# A nanobody against 17384_t:CDS:1 from Funneliformis

The target is the Funneliformis protein 17384_t:CDS:1, possibly a single domain of it, and the binder is a 121-residue nanobody. Every structure here is computed, and effects on binding are read from those models rather than measured.

Target sequence: MSIFDLKDDNLIKEFMQGEGRTLRKPYVELSHRIPKFSSKQICHRWNINLTLAVITNGPFTQEEKDFIYQWVNKNTKASDKIKWSHCQTAMEKKFNKFRAINRIQGMLAHSS

Starting nanobody: QVQLQESGGGLVQPGGSLRLSCAASGRTISDLDASWFRQAPGKEREFVATATGGGGDTFYADSVQGRFTVSRDNAKNTVYLQMNSLKPEDTAVYYCAIIDRRGSSGLTAYWGQGTQVTVSS

A model of the two together, with the target as the first chain:
Amino acid sequence: MSIFDLKDDNLIKEFMQGEGRTLRKPYVELSHRIPKFSSKQICHRWNINLTLAVITNGPFTQEEKDFIYQWVNKNTKASDKIKWSHCQTAMEKKFNKFRAINRIQGMLAHSS
Amino acid sequence: QVQLQESGGGLVQPGGSLRLSCAASGRTISDLDASWFRQAPGKEREFVATATGGGGDTFYADSVQGRFTVSRDNAKNTVYLQMNSLKPEDTAVYYCAIIDRRGSSGLTAYWGQGTQVTVSS
Repeated sequence: MSIFDLKDDNLIKEFMQGEGRTLRKPYVELSHRIPKFSSKQICHRWNINLTLAVITNGPFTQEEKDFIYQWVNKNTKASDKIKWSHCQTAMEKKFNKFRAINRIQGMLAHSS
Repeated sequence: QVQLQESGGGLVQPGGSLRLSCAASGRTISDLDASWFRQAPGKEREFVATATGGGGDTFYADSVQGRFTVSRDNAKNTVYLQMNSLKPEDTAVYYCAIIDRRGSSGLTAYWGQGTQVTVSS
């Protein structure tokens, strides 16, 4: 019984963002490259587990960064925990983009 | 630029049915992957179903397989999610996403605003 590991997932993600973009049957080609999985297993893994992470993985625009800082400053008192789900919702309404909470948190943590 | 408008949500009893619609404007979506996601309060957004562009293949999360059906009407530039045999655990905001695999920055997704589905007696 085979389980998808980080190497498998990264290969699938890289393929789907590169070579697989123009293929009619990308999952069949992937099954040849990681033969421990069928094309059906790879398709399920991609659609269920990997697609959402990939489609939210692009860099934040400067407008998005500015919005997060302003939102946090306006909506978080000094002693309170940041209500990240509310920030996420506000961003989605403003930009029509979904960003995972951990991506938003990571952007703020890495910004000086 | 793609604009998406979901509709069709509401309150239903367990065992009931709803049909969600996602109407797209600004761009033809027939060759783009069309997916449904859902998010319950306090939980992460999760995959529900997809209809691939151009090929007509469909895929479903295990939790909805056999109960939900995704389909397209390309003439109306619209994607549907037929939800049958609804359960309380299906309660969530449902989001339509149009996914372009050929975007300049890799995969690009366009999201709708969401429509609430509530399954309760």

Residues are numbered sequentially along each chain, not by an antibody scheme. The starting design lays its framework against the target: Phe37 and Trp111 meet target Leu52, and Arg45 forms a salt bridge with target Glu92. Framework Phe47, with Thr50 and Phe59 of CDR2, rests on the target helix around Asn47. In CDR3, Arg101 hydrogen bonds to the backbone of target Gly20 and Leu23, while Leu107 lies against target Trp46, Val54 and Ile55.

All substitutions are in the binder. Each variant is built on the incumbent, the best design so far, and compared with it.

## CDR3 and position 59

Q: Does changing phenylalanine 59 to methionine, arginine 101 to glutamine and alanine 109 to leucine compromise predicted binding?

A: Yes, severely. The model finds no reliable placement for this variant. Previously Phe59 touched target Cys43 and Asn47, Arg101 bonded to the Gly20 loop, and Ala109 met Ile55. With no trustworthy new contacts, we cannot tell which change matters.

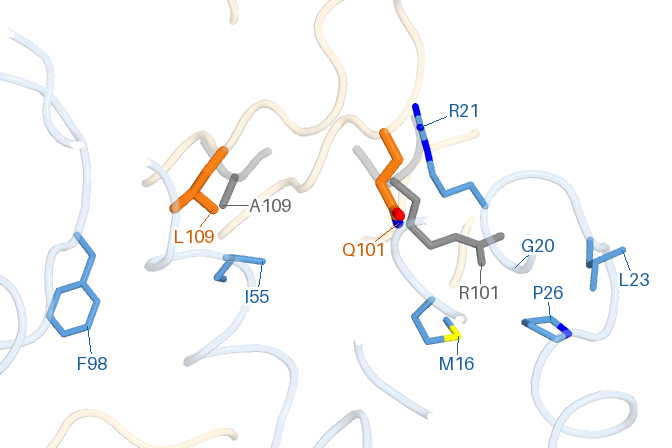
Arginine 101 to glutamine and alanine 109 to leucine, laid onto the earlier pose near target Gly20, Leu23 and Ile55, with old side chains gray, new ones orange and target residues blue. Throughout, dashed lines are the polar contacts of just the one model drawn; the text counts only contacts that most of the models share.

Q: True or false: changing phenylalanine 59 to glutamine, arginine 101 to glutamine and arginine 102 to lysine costs predicted binding.

A: False; it stays about level. Gln59 keeps target Cys43 but loses Asn47. Gln101 gives up the arginine's bonds and uses its own backbone to bond to target Arg21, which Lys102 only grazes. New framework contacts, from Gln39 to target Gln88 and from Glu44 to target Ile101, may compensate. The starting design stays.

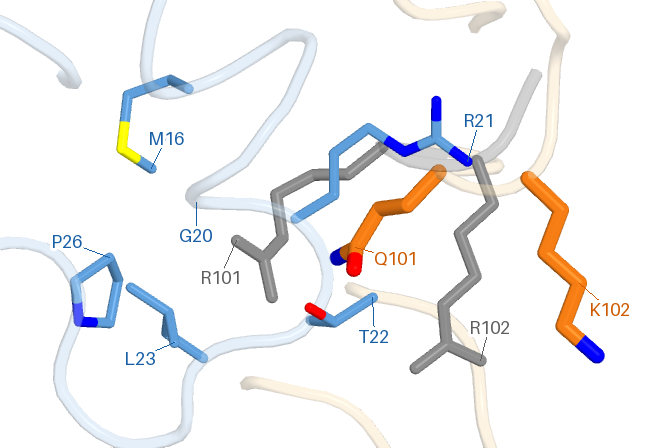
Arginine 101 to glutamine and arginine 102 to lysine, beside target Gly20, Arg21, Thr22 and Leu23.

Q: Is a variant with isoleucine 99 to glutamate and arginine 102 to asparagine worth pursuing?

A: No, it is predicted to bind worse, and its pose is uncertain. Ile99 sat at the edge of target Thr51 and Ile55, and Arg102 brushed Arg21 and Thr22. A carboxylate beside that largely nonpolar patch could be costly, though the pair does not isolate it.

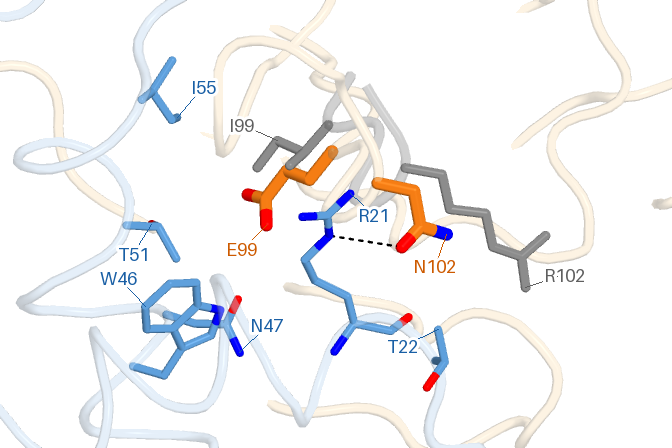
Isoleucine 99 to glutamate and arginine 102 to asparagine, with target Arg21, Thr22, Thr51 and Ile55.

Q: How would you describe the impact of arginine 102 to serine, serine 104 to glycine and leucine 107 to proline?

A: Negative, by prediction, again without a dependable pose. Arg102 and Ser104 made little or no contact, whereas Leu107 covered target Trp46, Val54 and Ile55. Proline has less reach and restricts the backbone, making it the natural suspect.

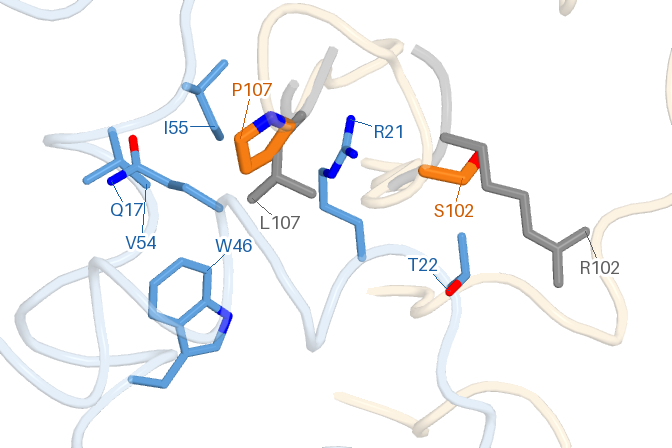
Leucine 107 to proline and arginine 102 to serine, near target Arg21, Trp46, Val54 and Ile55.

## CDR2 and the rim of CDR3

Q: Does threonine 50 to valine leave less predicted affinity than the incumbent has?

A: No, more, and this variant becomes the incumbent. Valine swaps a hydroxyl for a methyl at nearly the same size. Its contact with target Asn47 is actually lighter, while binder Asp62 gains a hydrogen bond to target His44 and Arg101 meets target Met16. The local contact does not explain the gain, which may come from how the binder settles.

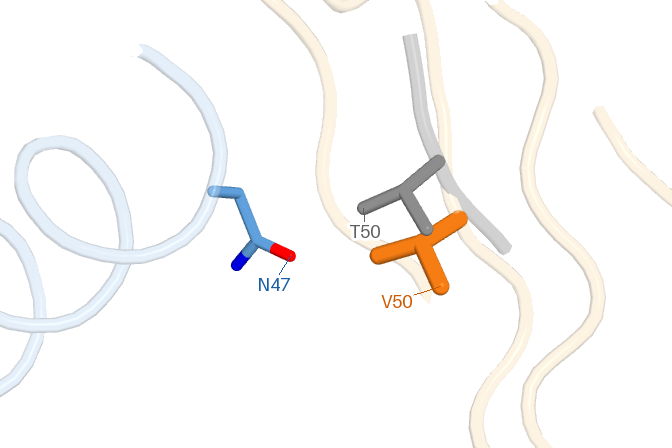
Threonine 50 to valine, beside target Asn47.

Q: Tell me whether isoleucine 99 to tyrosine with glycine 103 to serine compromises binding.

A: No, predicted binding is essentially intact. Tyr99 presses on target Thr51 and Ile55, which isoleucine only skimmed, but Ser103 loses the glycine's backbone bond to target Arg21. The binder shifts and adds contacts with target Ile55 and Asn47. Gains and losses seem to cancel, and neither substitution is kept.

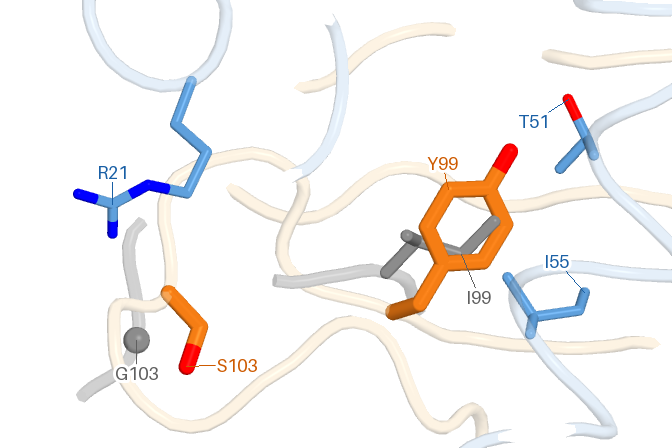
Isoleucine 99 to tyrosine and glycine 103 to serine, with target Arg21, Thr51 and Ile55.

Q: True or false: aspartate 57 to glutamine would cost the binder some of its hold.

A: False; computed binding is much the same. Asp57 in CDR2 hardly reached target Lys25, and Gln57 has no lasting partner. Binder Leu107 gains a backbone bond to target Thr56 as the Asp62 bond to target His44 goes. Position 57 looks peripheral, and aspartate stays.

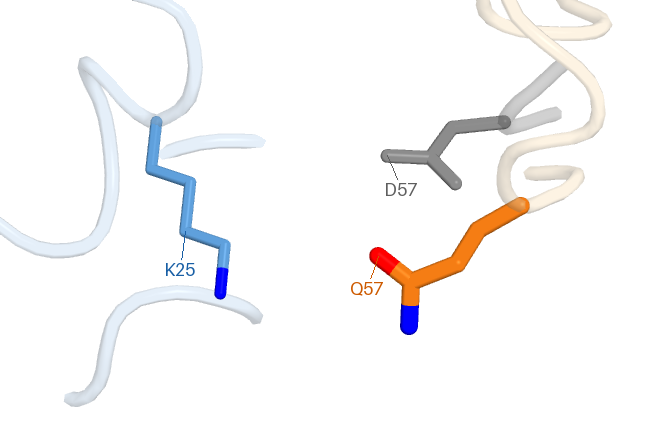
Aspartate 57 to glutamine, near target Lys25.

Q: Is phenylalanine 59 to tryptophan, with serine 104 to tyrosine and glycine 106 to arginine, worth pursuing?

A: No, it is expected to bind worse. Trp59 spreads from target Cys43 onto Lys40 and His44, while Tyr104 and Arg106 remain at the fringe of target Arg21. The wider contact does not help; bulk or added positive charge may be responsible.

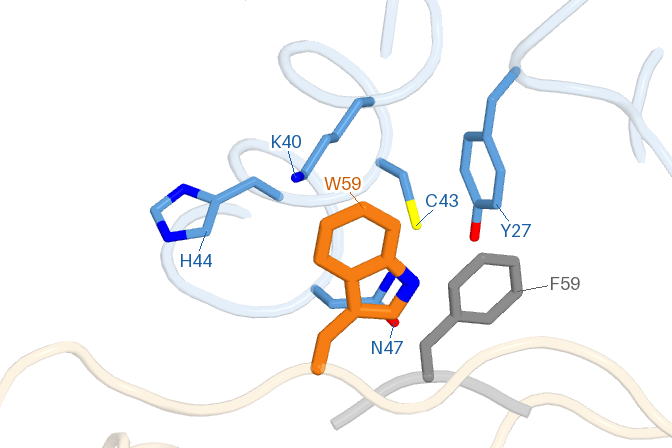
Phenylalanine 59 to tryptophan, with target Lys40, Cys43, His44 and Asn47.

Q: What is the impact of phenylalanine 59 to leucine, serine 105 to proline and glycine 106 to glutamine?

A: Positive, the prediction says, and all three enter the incumbent. Where Phe59 touched only target Cys43, Leu59 also meets His44 and Asn47, suggesting that a branched side chain fits this helix better. Pro105 and Gln106 lightly touch target Gln17 and might stiffen CDR3. The Asp62 bond to target His44 is lost, so it appears dispensable. No single substitution can claim the gain.

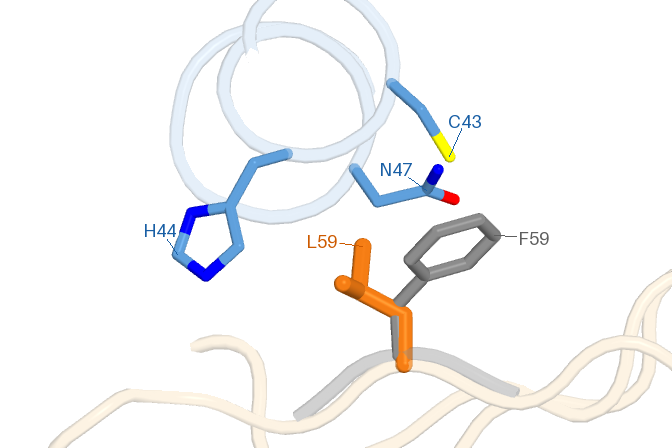
Phenylalanine 59 to leucine, with the old binder laid onto the new pose by target Cys43, His44 and Asn47.

Q: Does serine 104 to arginine retain less affinity than the incumbent?

A: No, about the same is predicted. Serine grazed target Arg21; arginine lies against it but brings like charges together. Repulsion plausibly offsets the packing, and serine stays.

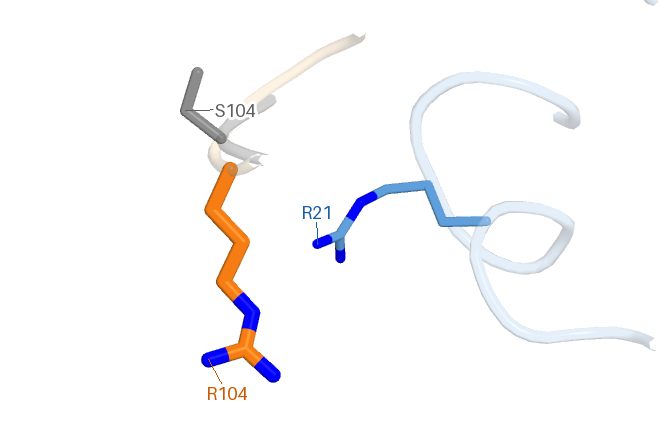
Serine 104 to arginine, beside target Arg21.

## The Asn47 helix and the Gly20 loop

Q: Do aspartate 33 to asparagine and threonine 52 to isoleucine compromise binding?

A: They don't; they strengthen it in the model, giving a new incumbent. Neither old residue had a steady partner. Now Asn33 in CDR1 hydrogen bonds to target Asn47, as an amide can by donating or accepting, and Ile52 in CDR2 brushes target Cys43 and Asn47. Binder Phe47 and Val50 release that asparagine, and Arg101 gains target Pro26. The new bond is an attractive explanation, but the substitutions come together.

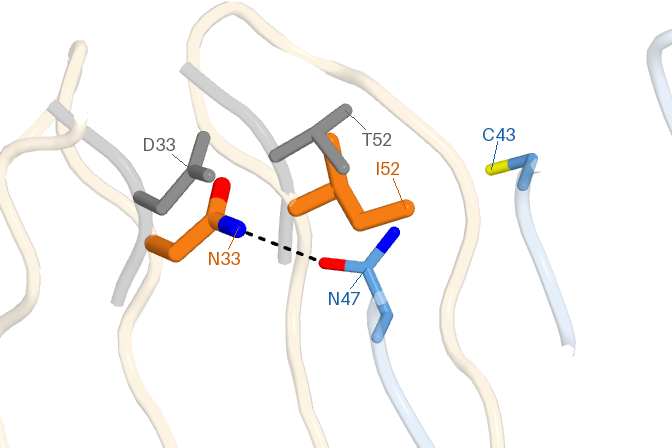
Threonine 52 to isoleucine and aspartate 33 to asparagine, with target Cys43 and Asn47.

Q: True or false: leucine 59 to phenylalanine with arginine 101 to lysine costs binding.

A: True, and the predicted loss is large. Phe59 touches just target Cys43, where leucine covered His44, Asn47 and Ile48. Arg101 bonded to the backbone of target Gly20, Arg21 and Leu23; Lys101 engages only Arg21. Lysine keeps the charge but lacks the broad guanidinium that can span neighbouring carbonyls. The binder's Asn33 bond also goes, so the damage may have several sources.

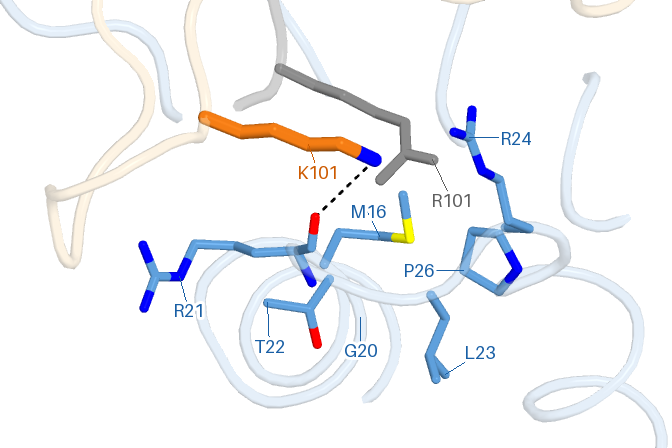
Arginine 101 to lysine, beside target Gly20, Arg21, Leu23 and Pro26.

Q: Is leucine 107 to isoleucine with alanine 109 to phenylalanine worth pursuing?

A: No, modelled binding is far worse. Ile107 keeps target Trp46 but leaves Thr51, Val54 and Ile55 for Gln17 and Arg21. Phe109 occupies Thr51 and Ile55, where alanine touched only Ile55. The ring may crowd its neighbour out, or isoleucine's branching may fit poorly. Framework Glu44 also loses its hold on target Ala100, Ile101 and Asn102.

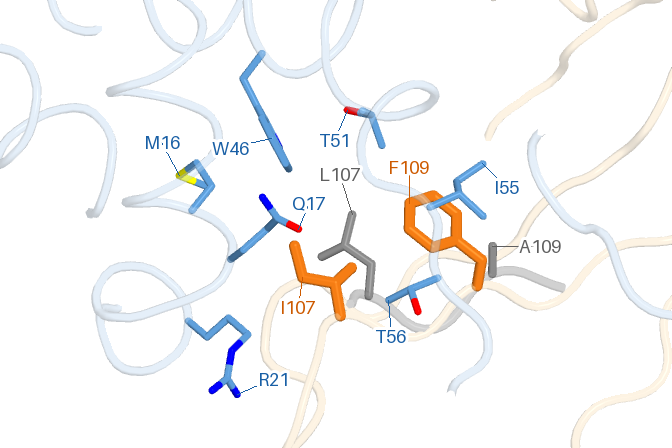
Leucine 107 to isoleucine and alanine 109 to phenylalanine, with target Gln17, Arg21, Trp46, Thr51 and Ile55.

Q: How would you describe the impact of isoleucine 99 to tyrosine with arginine 101 to glycine?

A: Strongly negative, according to the model. Tyr99 again covers target Thr51 and Ile55. Gly101 has no side chain for the Gly20 loop and instead makes a backbone bond to target Trp46. The pose moves, and although binder Arg102 takes over target Leu23 and Pro26, contacts from framework Gln39 and Glu44 disappear. Tyr99 was tolerated earlier, which points toward the glycine without proving it.

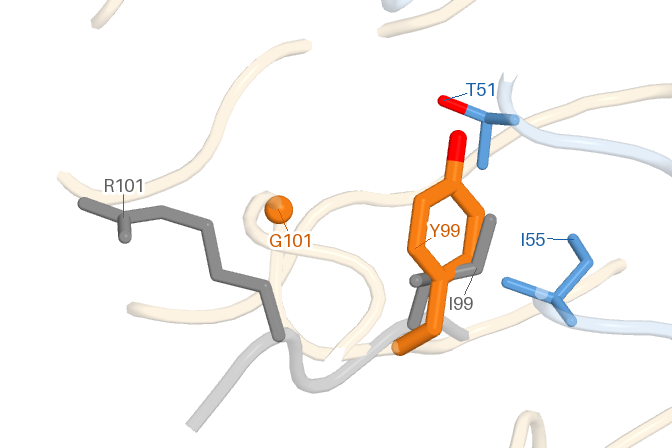
Arginine 101 to glycine and isoleucine 99 to tyrosine, with the old binder laid onto the new pose near target Thr51 and Ile55.

Q: Does leucine 59 to tryptophan retain less affinity than the incumbent?

A: Yes, far less is predicted, and here the substitution stands alone. Trp59 keeps target His44 and Ile48 and adds Lys40 and Cys43, but loses Asn47. The contacts alone hardly explain so large a drop; the rigid indole may be too big to seat well against this helix.

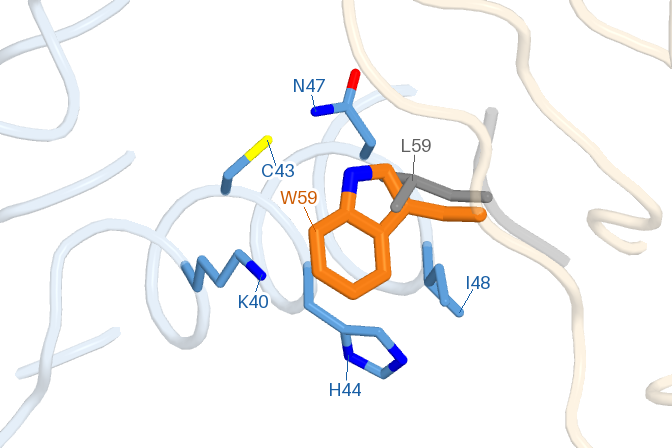
Leucine 59 to tryptophan, against target Lys40, Cys43, His44, Asn47 and Ile48.

## CDR3 between Arg21 and Ile55

Q: Tell me whether serine 104 to glycine, proline 105 to glycine and leucine 107 to lysine compromise binding.

A: Yes, badly, in a prediction that yields no credible pose. Ser104 and Pro105 only skirted target Arg21, but Leu107 filled the patch of target Trp46, Thr51, Val54 and Ile55. Lysine brings a charge to that surface and the glycines may loosen the loop; either could hurt.

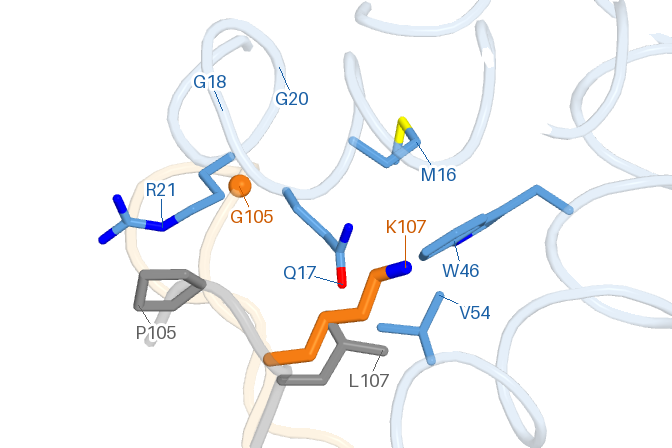
Leucine 107 to lysine and proline 105 to glycine, laid onto the earlier pose near target Gln17, Arg21, Trp46 and Val54.

Q: True or false: asparagine 33 to glutamate with arginine 102 to glutamate costs binding.

A: True, by a wide computed margin. Glu33 loses the hydrogen bond to target Asn47, perhaps because it is longer and cannot donate. Glu102 rests on target Thr22 and gives up the backbone bond to Arg21, forming no salt bridge despite the opposite charge. Contacts from framework Gln39 and Glu44 also fall away.

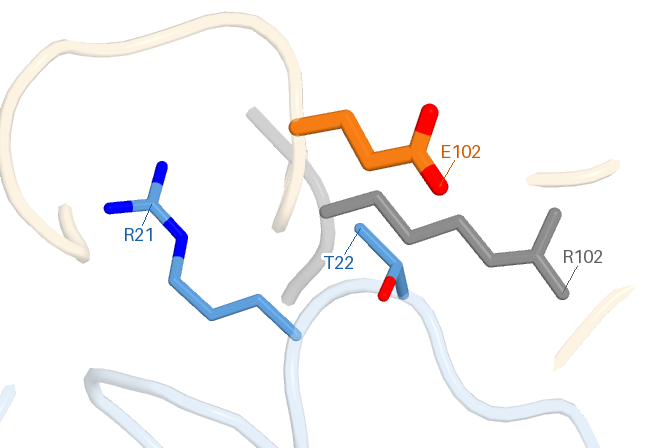
Arginine 102 to glutamate, beside target Arg21 and Thr22.

Q: Is glutamine 106 to glycine with leucine 107 to lysine worth pursuing?

A: No, predicted binding is worse. Gln106 lay against target Gly58, which glycine scarcely reaches. Lys107 makes no lasting contact, abandoning leucine's patch, and framework Gln39 and Glu44 again lose contacts. This fits the idea that the patch disfavors a charged side chain.

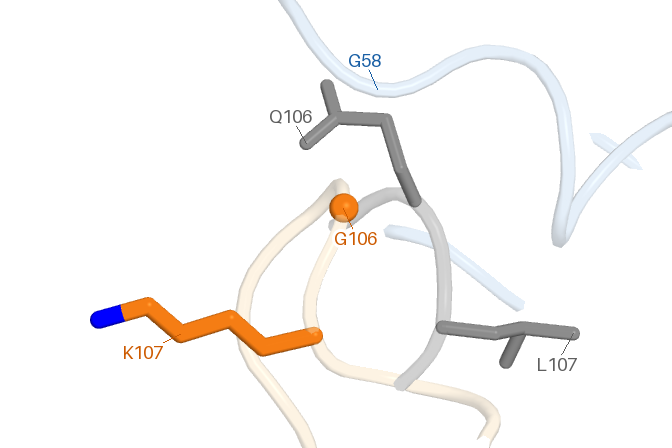
Leucine 107 to lysine and glutamine 106 to glycine, with the old binder laid onto the new pose near target Gly58.

Q: How would you describe the impact of arginine 102 to glutamine?

A: Negligible, most likely, as computed. Gln102 preserves the backbone bond to target Arg21 and adds packing and a bond to that residue's backbone, without clear benefit. The positive charge here seems unnecessary, but the incumbent stands.

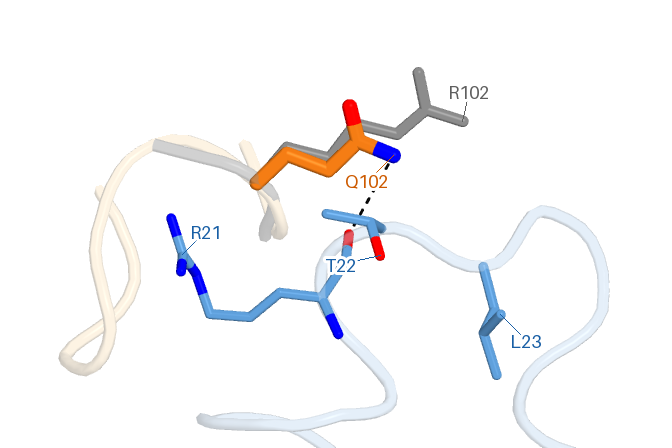
Arginine 102 to glutamine, with target Arg21, Thr22 and Leu23.

## What this target wants from a binder

The best design carries aspartate 33 to asparagine, threonine 50 to valine, threonine 52 to isoleucine, phenylalanine 59 to leucine, serine 105 to proline and glycine 106 to glutamine. It is predicted to bind far better than the start, with a confidently modelled interface.

Final nanobody: QVQLQESGGGLVQPGGSLRLSCAASGRTISDLNASWFRQAPGKEREFVAVAIGGGGDTLYADSVQGRFTVSRDNAKNTVYLQMNSLKPEDTAVYYCAIIDRRGSPQLTAYWGQGTQVTVSS

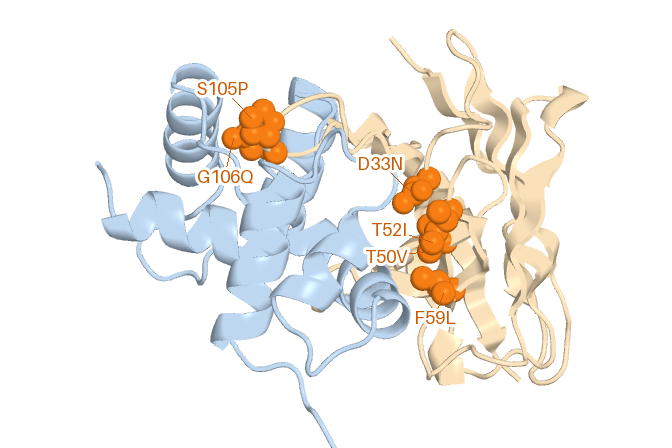
The whole final complex, with the target pale blue, the binder pale orange and the side chains that differ from the start as orange spheres.

Along the target's Asn47 helix, the predictions favor medium aliphatic residues at binder positions 50, 52 and 59, with an amide at 33. Of these, only Val50 shows its benefit in isolation. In CDR3 they favor Leu107 on the target's Trp46 to Ile55 patch, beside a small Ala109, and Arg101 against the backbone of the Gly20 loop. Neither 107 nor 101 is changed alone, and one variant with Gln101 holds level.

The unchanged framework supplies the rest: Phe37 and Trp111 on target Leu52, Phe47 on target Ile48, Arg45 paired with target Glu92, Gln39 bonded to target Gln88, and Glu44 along target Ala100 to Asn102. Several weaker variants lose those last contacts.

Binder positions 57, 102 and 104 tolerate some polar substitutions without predicted gain. The predictions argue against tryptophan at 59 and, less directly, against lysine or proline at 107, bulk at 109, and glutamate at 33, 99 or 102. They favor side chains that fit the surface over ones that simply touch more of it.